The target, a YkuS family protein from Petroclostridium, offers a mixed surface to the binder. One loop presents L28, T29 and H30, with positively charged R33 and the small polar S36 close by. Y39 and F42 add aromatic bulk. The strand residues I45 and V66 form a greasy patch, bordered by F54, M57 and A64, and acidic D53 sits at the far edge.

MGKKIAIEPALTPVKDFLNEKGYNVVSLTHGMRKDSTDYKQFDAIVVTGMSDDFAGMEDTKTDAVVIDASGLTPAQVENEIRTRTK Target sequence: 

The binder is a 93-residue minibinder built from three helices. Helix 1 runs past R33, S36 and Y39. Helix 2 does most of the work: E34, Q37, D38 and T41 meet the H30 loop, Y45 and L48 meet the aromatics, and V46, V49 and N50 cover the greasy patch. After a loop, helix 3 reaches D53 through K60.

DEEMAELLFKLFDRGFEKLRELAKKEGVPEEEIEKEQDANTAFVYVALVNGYSVELFLEKFENIMRRIVRKFKLPPEYLEEIMEAVRKVAREN Starting binder sequence: 

Modelled complex:
């Protein structure tokens, strides 16, 4: 697989599942940012609680996709990653 | 882009810096505010990936700050103090 996935720190079951499947999963914390472009390394960003803040956004800025894990099993999150990323 | 990423993280960090200062006055442990900052860091990444304007970022960030002010039962006027500090950085960019 080799895809790099950013994830909210609290989503441990999803992180563990994706790691087992061979994804490179990074938990996002405020202290880990290294430079202004590190967000570009991720193929997907997995979050909870999709709000109106995320609605209607275009993918024109990067190839990364945003996945709302609310109500999804870890396998369903992986399916979203597989079908929506290159 | 690189400049936008620097700005949005700067605004995010400034807001939590001010929140931390005000929450300390109310006896909220620094560790609790750090946990909130970690929990909300993904928002900045989402904003960058989706190309938020600064205006949209600030609108959504204010909602985040409002939730935290309420969670820790901080004086409601602290929300405006936090957002003024953040907007000042936005104006100076």
């Amino acid at each position: 697989m080799g895809k790099k996935i950013a994830i909210e720190p609290a989503l441990t079951p999803v992180k563990d599942f994706l790691n087992e499947k061979g994804y490179n999963v990074v938990s996002l914390t405020h202290g880990m940012r290294k430079d202004s472009t590190d967000y570009k390394q991720f193929d997907a960003i997995v979050v909870t609680g999709m709000s109106d803040d995320f609605a209607g956004m275009e993918d024109t800025k990067t190839d990364a996709v945003v996945i709302d894990a609310s109500g999804l099993t870890p396998a369903q999150v992986e399916n979203e990653i597989r079908t929506r990323t290159k | 882009d690189e400049e936008m990423a620097e700005l949005l993280f700067k605004l995010f960090d400034r807001g939590f810096e001010k929140l931390r200062e005000l929450a300390k006055k109310e006896g909220v442990p620094e560790e609790e505010i750090e946990k909130e900052q970690d929990a909300n860091t993904a928002f900045v990444y989402v904003a960058l990936v989706n190309g938020y304007s600064v205006e949209l970022f600030l609108e959504k960030f204010e909602n985040i700050m409002r939730r935290i002010v309420r969670k820790f039962k901080l004086p409601p006027e602290y929300l405006e103090e936090i957002m003024e500090a953040v907007r000042k950085v936005a104006r100076e960019n």

Every structure and binding effect described here is computed, and however plausible, none has been measured. Each design changes the parent sequence, meaning the best version so far; a mutation is carried forward only if the prediction improves. Both chains are numbered from 1, so the binder and the target each have a D38, for example.

## Design 1: E2->D and F9->W

Can I order E2->D with F9->W, both on helix 1, without worrying about losing binding?

Yes, binding is predicted to hold steady, and the parent sequence stays as it was. Binder E2 touches the target's T37; D2 still does, and adds a salt bridge with K40. F9 lies against R33; W9 keeps that contact, reaches S36 and hydrogen-bonds to its backbone. Meanwhile, A5 loses Y39 and Y52 loses M57. The new contacts and the lost ones probably offset each other.

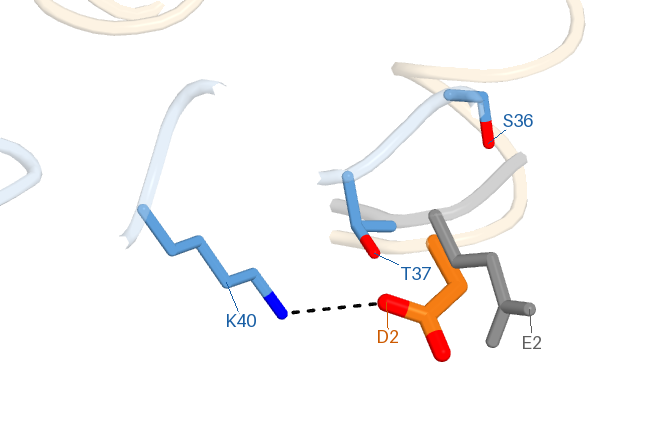
E2->D near target residues S36, T37 and K40, with the old side chain in gray, the new one in orange and the target in blue. These views use one predicted model apiece and draw its polar contacts as dashes; the text goes by what most predictions agree on, which may be fewer bonds.

## Design 2: D1->L and Y45->F

Classify the effect of D1->L plus Y45->F on interface affinity: enhancing, neutral, or detrimental?

Detrimental, by prediction, so neither mutation is kept. D1, at the binder's start, only grazes Y39, and L1 only grazes S36. In helix 2, F45 still touches L28, Y39 and F42, just as Y45 does. The losses are elsewhere: E2 leaves T37, A5 leaves Y39, and E34 no longer hydrogen-bonds to H30. A new salt bridge from R67 to D53 doesn't make up for them. Phenylalanine lacks tyrosine's polar hydroxyl, which may matter, but the pair can't be separated.

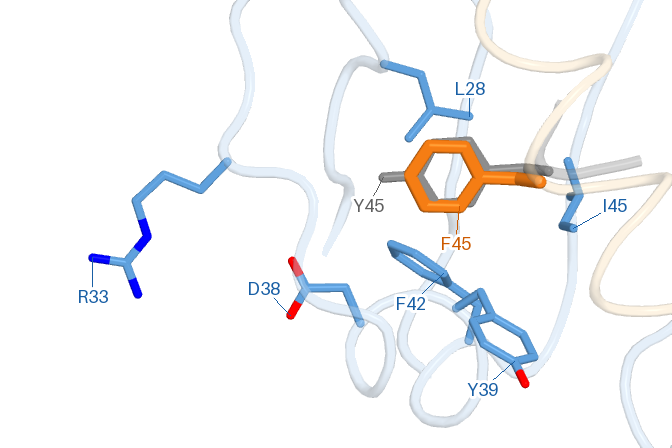
Y45->F near target residues L28, Y39 and F42.

## Design 3: F9->A and D38->T

How does the F9->A, D38->T variant stack up against the parent sequence on binding?

Behind it, according to the model, and the parent sequence is unchanged. F9 covers R33 from helix 1. D38, on helix 2, touches T29 and hydrogen-bonds to both the side chain and the backbone of H30. With A9 and T38, the model no longer places either residue reliably against the target. Alanine has little surface to offer R33, and threonine lacks aspartate's negative charge, so both changes plausibly contribute; their shares are unknown.

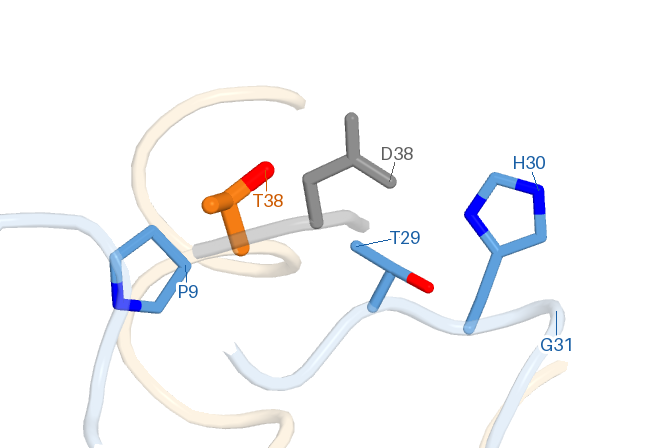
D38->T near target residues T29 and H30.

## Design 4: Q37->W and Y52->F

What's the likely effect of Q37->W together with Y52->F?

Likely a gain in binding, so both mutations enter the parent sequence. On helix 2, Q37 rests against H30, and W37 does too, with a much larger aromatic face. In the loop after it, Y52 touches M57 and hydrogen-bonds to the backbone of D53. F52 gives up that bond but touches both F54 and M57. The salt bridge between K60 and D53 also disappears. More hydrophobic and aromatic surface is the likely reason, though this design doesn't show which mutation matters more.

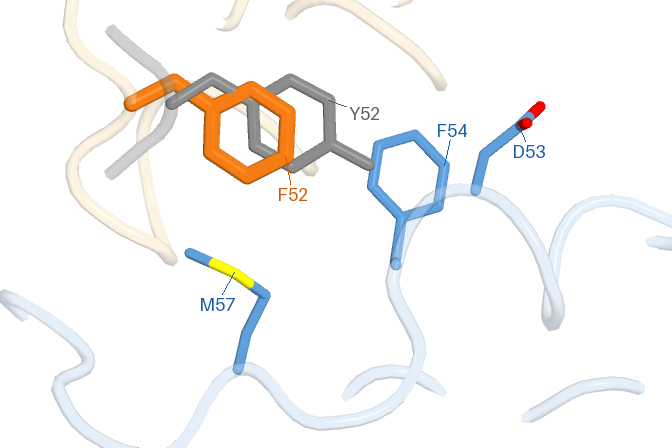
Y52->F near target residues D53, F54 and M57.

## Design 5: W37->Y

How's binding affected by W37->Y?

Negatively, and by a large predicted margin; W37 stays. This mutation stands alone, so the loss belongs to position 37. W37 lies against the target's H30, whereas Y37 has no dependable placement there. Tyrosine is aromatic too, so aromaticity alone evidently isn't enough. Its smaller ring system may cover H30 less well, but the contacts don't fully explain so large a drop.

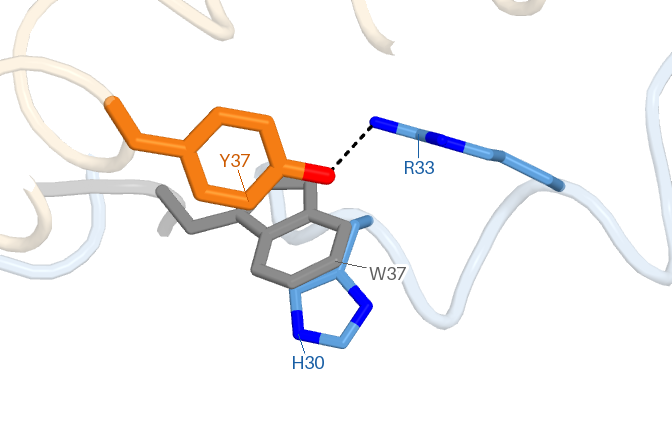
W37->Y near target residues H30 and R33.

## Design 6: A39->I

Does the A39->I variant show enhanced affinity over the parent sequence?

No, it is predicted to be comparable, and A39 remains. A39 is on helix 2 but at the rim of the interface, only just within reach of the target's E8. I39 is bulkier and more hydrophobic, yet it comes no closer to anything but E8. Extra greasy surface probably brings little when the only neighbor is a charged residue at the edge.

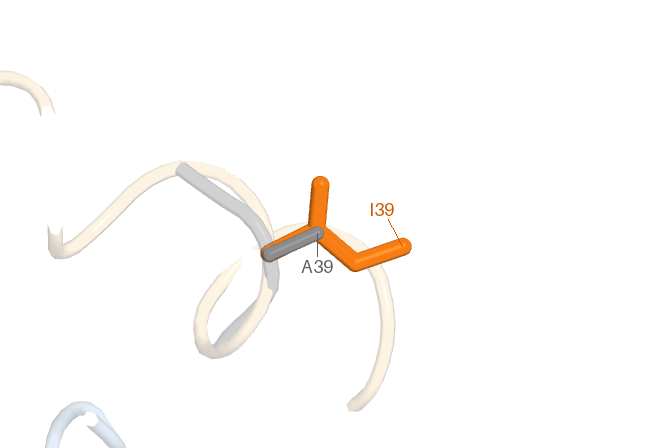
A39->I, with no target residue close enough to be drawn.

## Design 7: E34->P and D38->E

Can I order E34->P with D38->E without worrying about losing binding?

No, binding likely drops, and the parent sequence keeps both acids. E34 hydrogen-bonds to H30; P34 has no lasting contact with the target. E38 still touches T29 and hydrogen-bonds to the backbone of H30, and it now touches the H30 side chain, but D38's hydrogen bond to that side chain is gone. W37 gains a hydrogen bond to H30, while T41 loses T29 and Y45 loses F42. Proline's side chain has no polar group to offer H30, a likely part of the cost, though D38->E may share it.

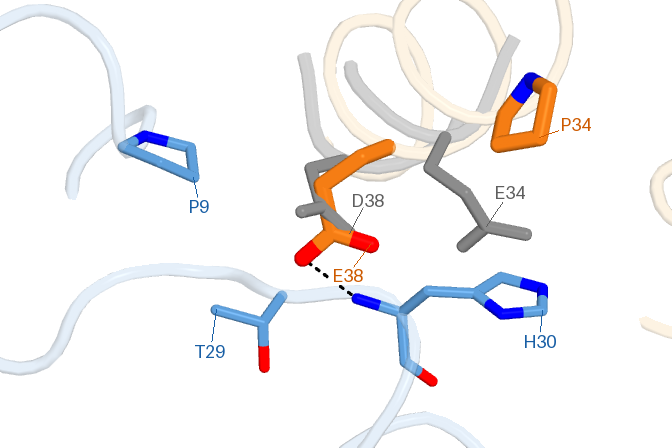
E34->P and D38->E near target residues P9, T29 and H30.

## Design 8: E2->N and Y45->A

Classify the effect of E2->N plus Y45->A on interface affinity: enhancing, neutral, or detrimental?

Detrimental, the model suggests, and neither is carried forward. Y45 is wedged among L28, R33, Y39 and F42. A45 merely comes near L28 and I45. On helix 1, E2 touches T37, but N2 has no steady partner, and A5 loses Y39. Swapping a large aromatic ring for a methyl group probably leaves much of this pocket uncovered, although E2->N could add to the loss.

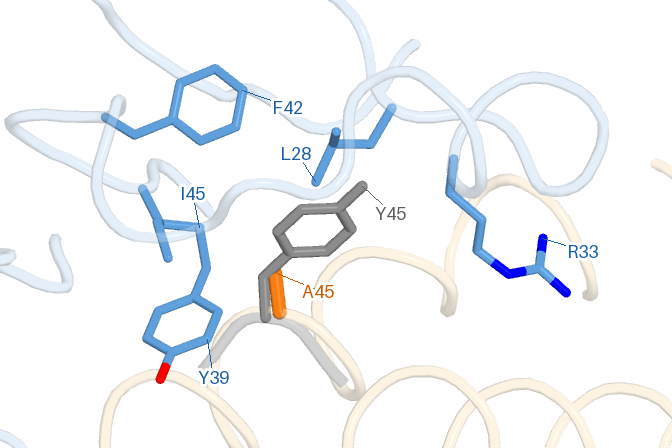
Y45->A near target residues L28, R33, Y39 and F42.

## Design 9: N50->I

How does the N50->I variant stack up against the parent sequence on binding?

Ahead of it, by prediction, so I50 joins the parent sequence. N50, near the end of helix 2, touches M57 and T60. I50 keeps M57, drops T60 and gains F54. Next to it, V49 moves from A64 to T60. As a single mutation, this is a clean comparison: a hydrophobic side chain likely suits F54 and M57 better than a polar one.

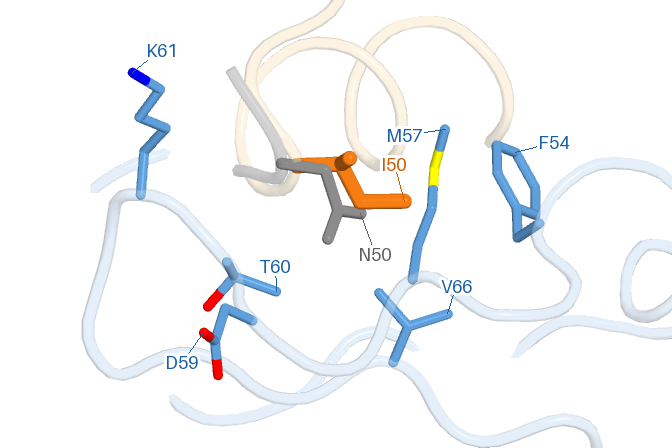
N50->I near target residues F54, M57 and T60.

## Design 10: L48->A and V49->D

What's the likely effect of L48->A together with V49->D?

Likely a loss in binding; L48 and V49 stay. A48 still touches Y39, though with less surface. V49 rests on I45 and T60 and pairs backbone to backbone with K61. D49 gives those up for T62, A64 and a hydrogen bond to the backbone of A64, and it sits close to the target's D63. Two negative charges near each other should repel, a likely penalty, but the smaller side chain at 48 may also cost something.

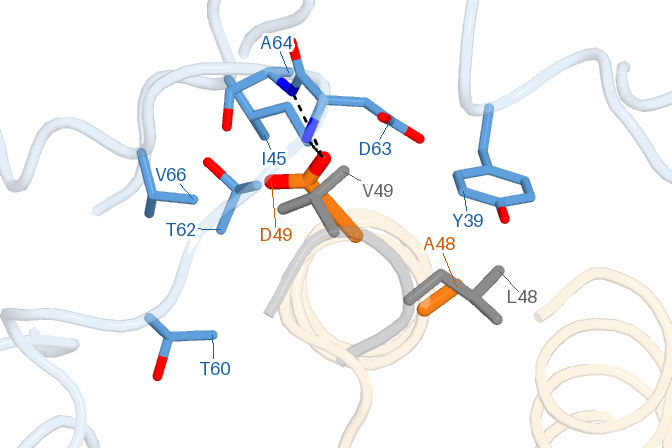
L48->A and V49->D near target residues Y39, I45, T60, D63 and A64.

## Design 11: E2->L and W37->T

How's binding affected by E2->L plus W37->T?

Negatively, according to the prediction, so the parent sequence stands. L2 still touches T37 on the target, and T37 on the binder still touches H30. Some new contacts even appear: D1's backbone hydrogen-bonds to Y39, F12 touches H30, and D13 hydrogen-bonds to H30. Against that, E6 leaves S36 and E34 loses its hydrogen bond to H30. Threonine is small and not aromatic, so it probably covers H30 less fully than tryptophan, but E2->L came along and can't be ruled out.

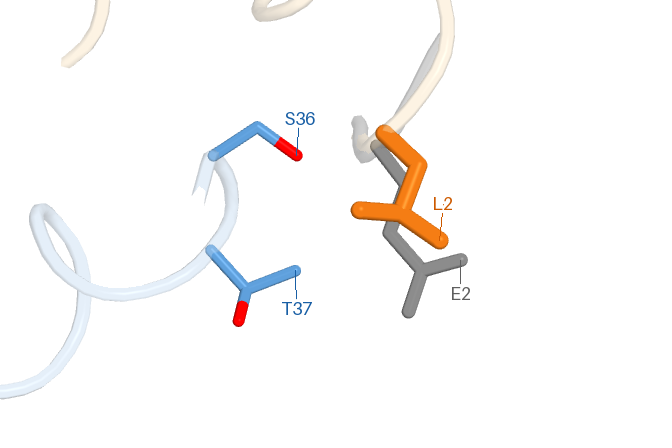
E2->L near target residues S36 and T37.

## Design 12: E34->Y and D38->H

Does the E34->Y, D38->H variant show enhanced affinity over the parent sequence?

No, its affinity is predicted to be diminished, and E34 and D38 remain. Y34 touches H30 but no longer hydrogen-bonds to it. H38 keeps T29 and the hydrogen bond to the backbone of H30, and also touches the H30 side chain. Elsewhere, E6 loses S36, D13 loses its salt bridge with R33, and T41 loses H30. Both mutations remove a negative charge beside a histidine and near an arginine, which may be why the pair falls short.

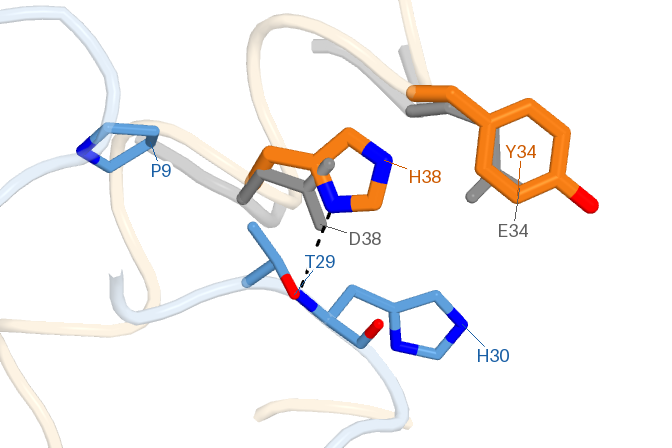
E34->Y and D38->H near target residues P9, T29 and H30.

## Design 13: V46->L

Can I order V46->L without worrying about losing binding?

Yes, binding should hold steady by prediction, though with no gain to carry forward. V46 faces the greasy patch from helix 2, touching M50, F54 and V66. L46 drops M50, keeps F54 and V66, and adds I45 and V47. One hydrophobic side chain replaces another on a hydrophobic surface, so the chemistry is probably much the same.

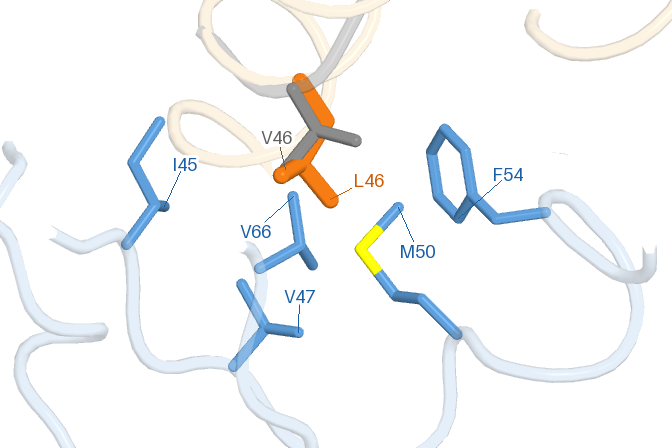
V46->L near target residues I45, V47, M50, F54 and V66.

## Design 14: D1->P and L56->T

Classify the effect of D1->P plus L56->T on interface affinity: enhancing, neutral, or detrimental?

Neutral, as modelled, and the parent sequence doesn't change. D1 and P1 both just brush Y39. On helix 3, L56 is only marginally near M57, and T56 has no steady contact. V49 picks up A64. Neither position was contributing much, which likely explains why the pair makes so little difference.

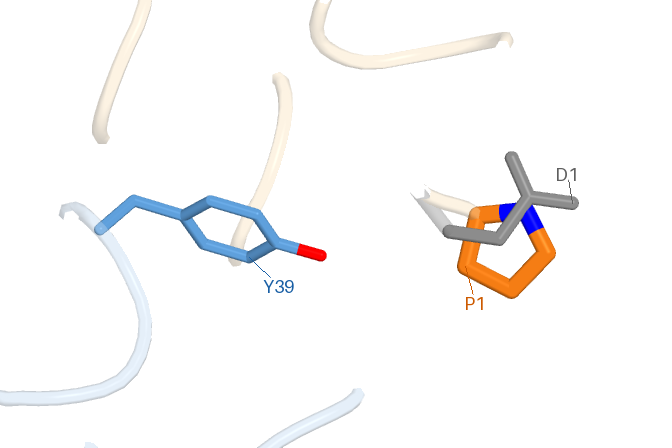
D1->P near target residue Y39.

## Design 15: V49->N and K60->Q

How does the V49->N, K60->Q variant stack up against the parent sequence on binding?

Ahead of it, the model predicts, so both mutations are adopted. V49 touches I45 and T60 and pairs backbone to backbone with K61. N49 keeps all of that, adds T62, and hydrogen-bonds to T62 and to the backbone of Y39. On helix 3, K60 and Q60 alike stay at the fringe of D53. Asparagine's polar, uncharged side chain probably suits the polar groups here, but K60->Q can't be excluded as a contributor.

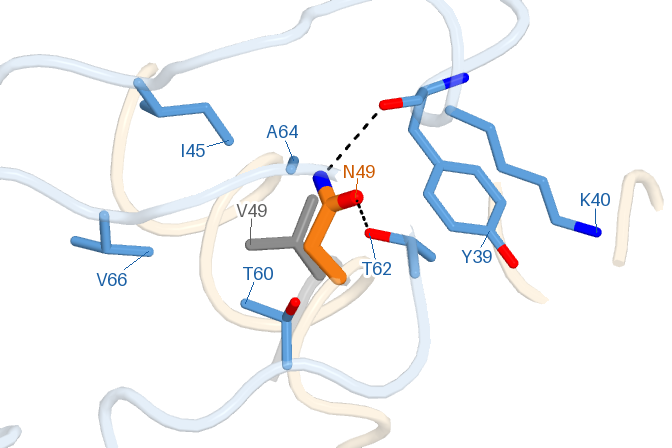
V49->N near target residues Y39, I45, T60 and T62.

## Design 16: A39->N

What's the likely effect of A39->N?

Likely no real change, so A39 stays. N39 comes within marginal range of E8, P9 and A10, where A39 only just reaches E8. That is more neighbors but still no firm contact. A polar side chain at this rim probably has too little to hold on to, much like the greasy isoleucine tried there before.

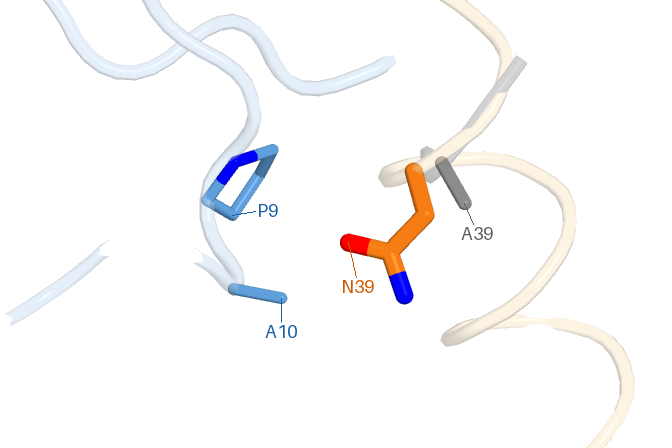
A39->N near target residues P9 and A10.

## Design 17: E34->Q and N49->D

How's binding affected by E34->Q plus N49->D?

Negatively, with a large predicted loss; both mutations are dropped. Q34 still hydrogen-bonds to H30. D49 keeps I45 and gains A64, including a hydrogen bond to its backbone, but loses Y39, T60, T62 and the backbone pairing with K61. It also sits near D63 again. The repulsion between like charges is a likely cause, though losing E34's own charge beside H30 might contribute.

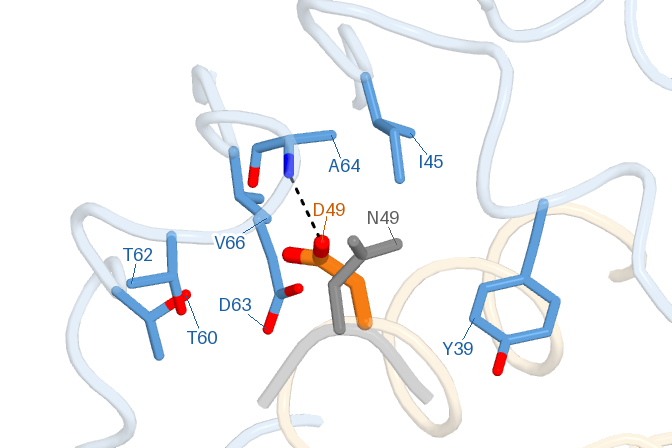
N49->D near target residues Y39, T60, T62, D63 and A64.

## Design 18: R14->K

Does the R14->K variant show enhanced affinity over the parent sequence?

No, it is predicted to be comparable, and R14 remains. Neither R14 nor K14, on helix 1, makes a steady contact with the target. The positive charge is preserved too, so there is little reason to expect a change.

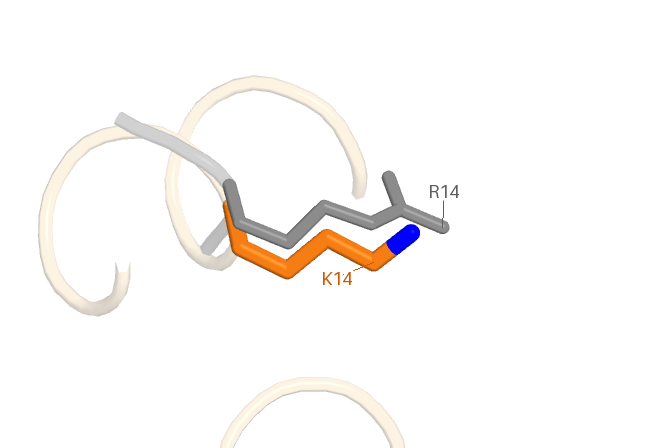
R14->K, with no target residue close enough to be drawn.

## Design 19: Y45->W

Can I order Y45->W without worrying about losing binding?

No, binding likely drops, and by a lot, so Y45 stays. W45 still touches L28, Y39 and F42, and even adds the target's T37. The only listed loss is N49's contact with T60. These contacts don't account for the size of the drop. Tryptophan's extra bulk may fit poorly here, but that is a guess.

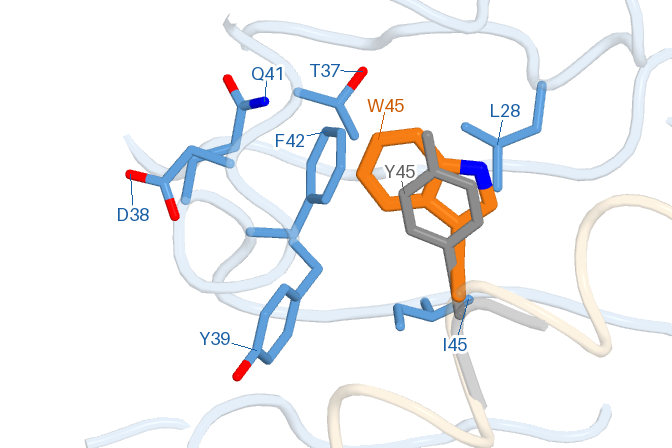
Y45->W near target residues L28, T37, Y39 and F42.

## The best design and what this target wants

The best design overall is the one that brought in V49->N and K60->Q, on top of Q37->W, Y52->F and N50->I. It is predicted to bind far better than the starting sequence.

DEEMAELLFKLFDRGFEKLRELAKKEGVPEEEIEKEWDANTAFVYVALNIGFSVELFLEQFENIMRRIVRKFKLPPEYLEEIMEAVRKVAREN Final binder sequence:

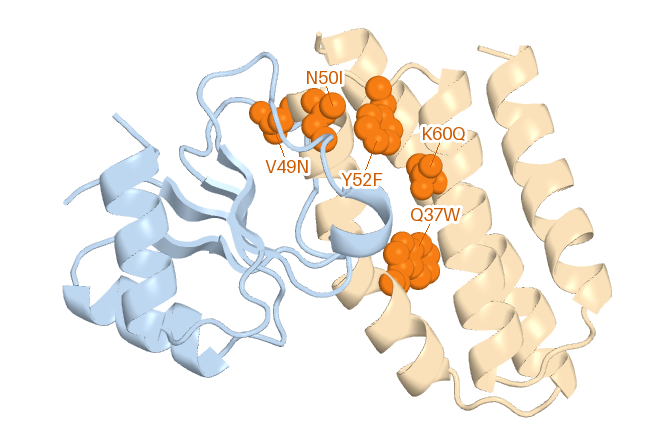
The whole final complex, with the target in pale blue, the binder in pale orange and the side chains that differ from the start as orange spheres.

The predictions favor a binder whose second helix carries the interface, with a different kind of side chain for each part of the surface.

Facing H30, position 37 favors tryptophan. Tyrosine alone is predicted to be far worse, and threonine lost in a pair. Keep the acids at 34 and 38 beside H30: every design that replaced either one lost, though always with a second mutation present.

Among L28, Y39 and F42, position 45 favors tyrosine. Tryptophan alone fails badly; phenylalanine and alanine appeared only in losing pairs.

At 49, near T60 and T62, a neutral polar asparagine looks best. Avoid aspartate, which lost both times it was tried, each time with a partner, and sat near D63. Against F54 and M57, go hydrophobic: isoleucine at 50 is supported on its own, while phenylalanine at 52 arrived with Q37->W. Position 46 accepts valine or leucine.

Mutations at 14 and 39 are predicted to matter little, so they are poor places to look for affinity. On helix 1, F9 covers R33; tryptophan there held steady alongside E2->D, while alanine was part of a losing pair.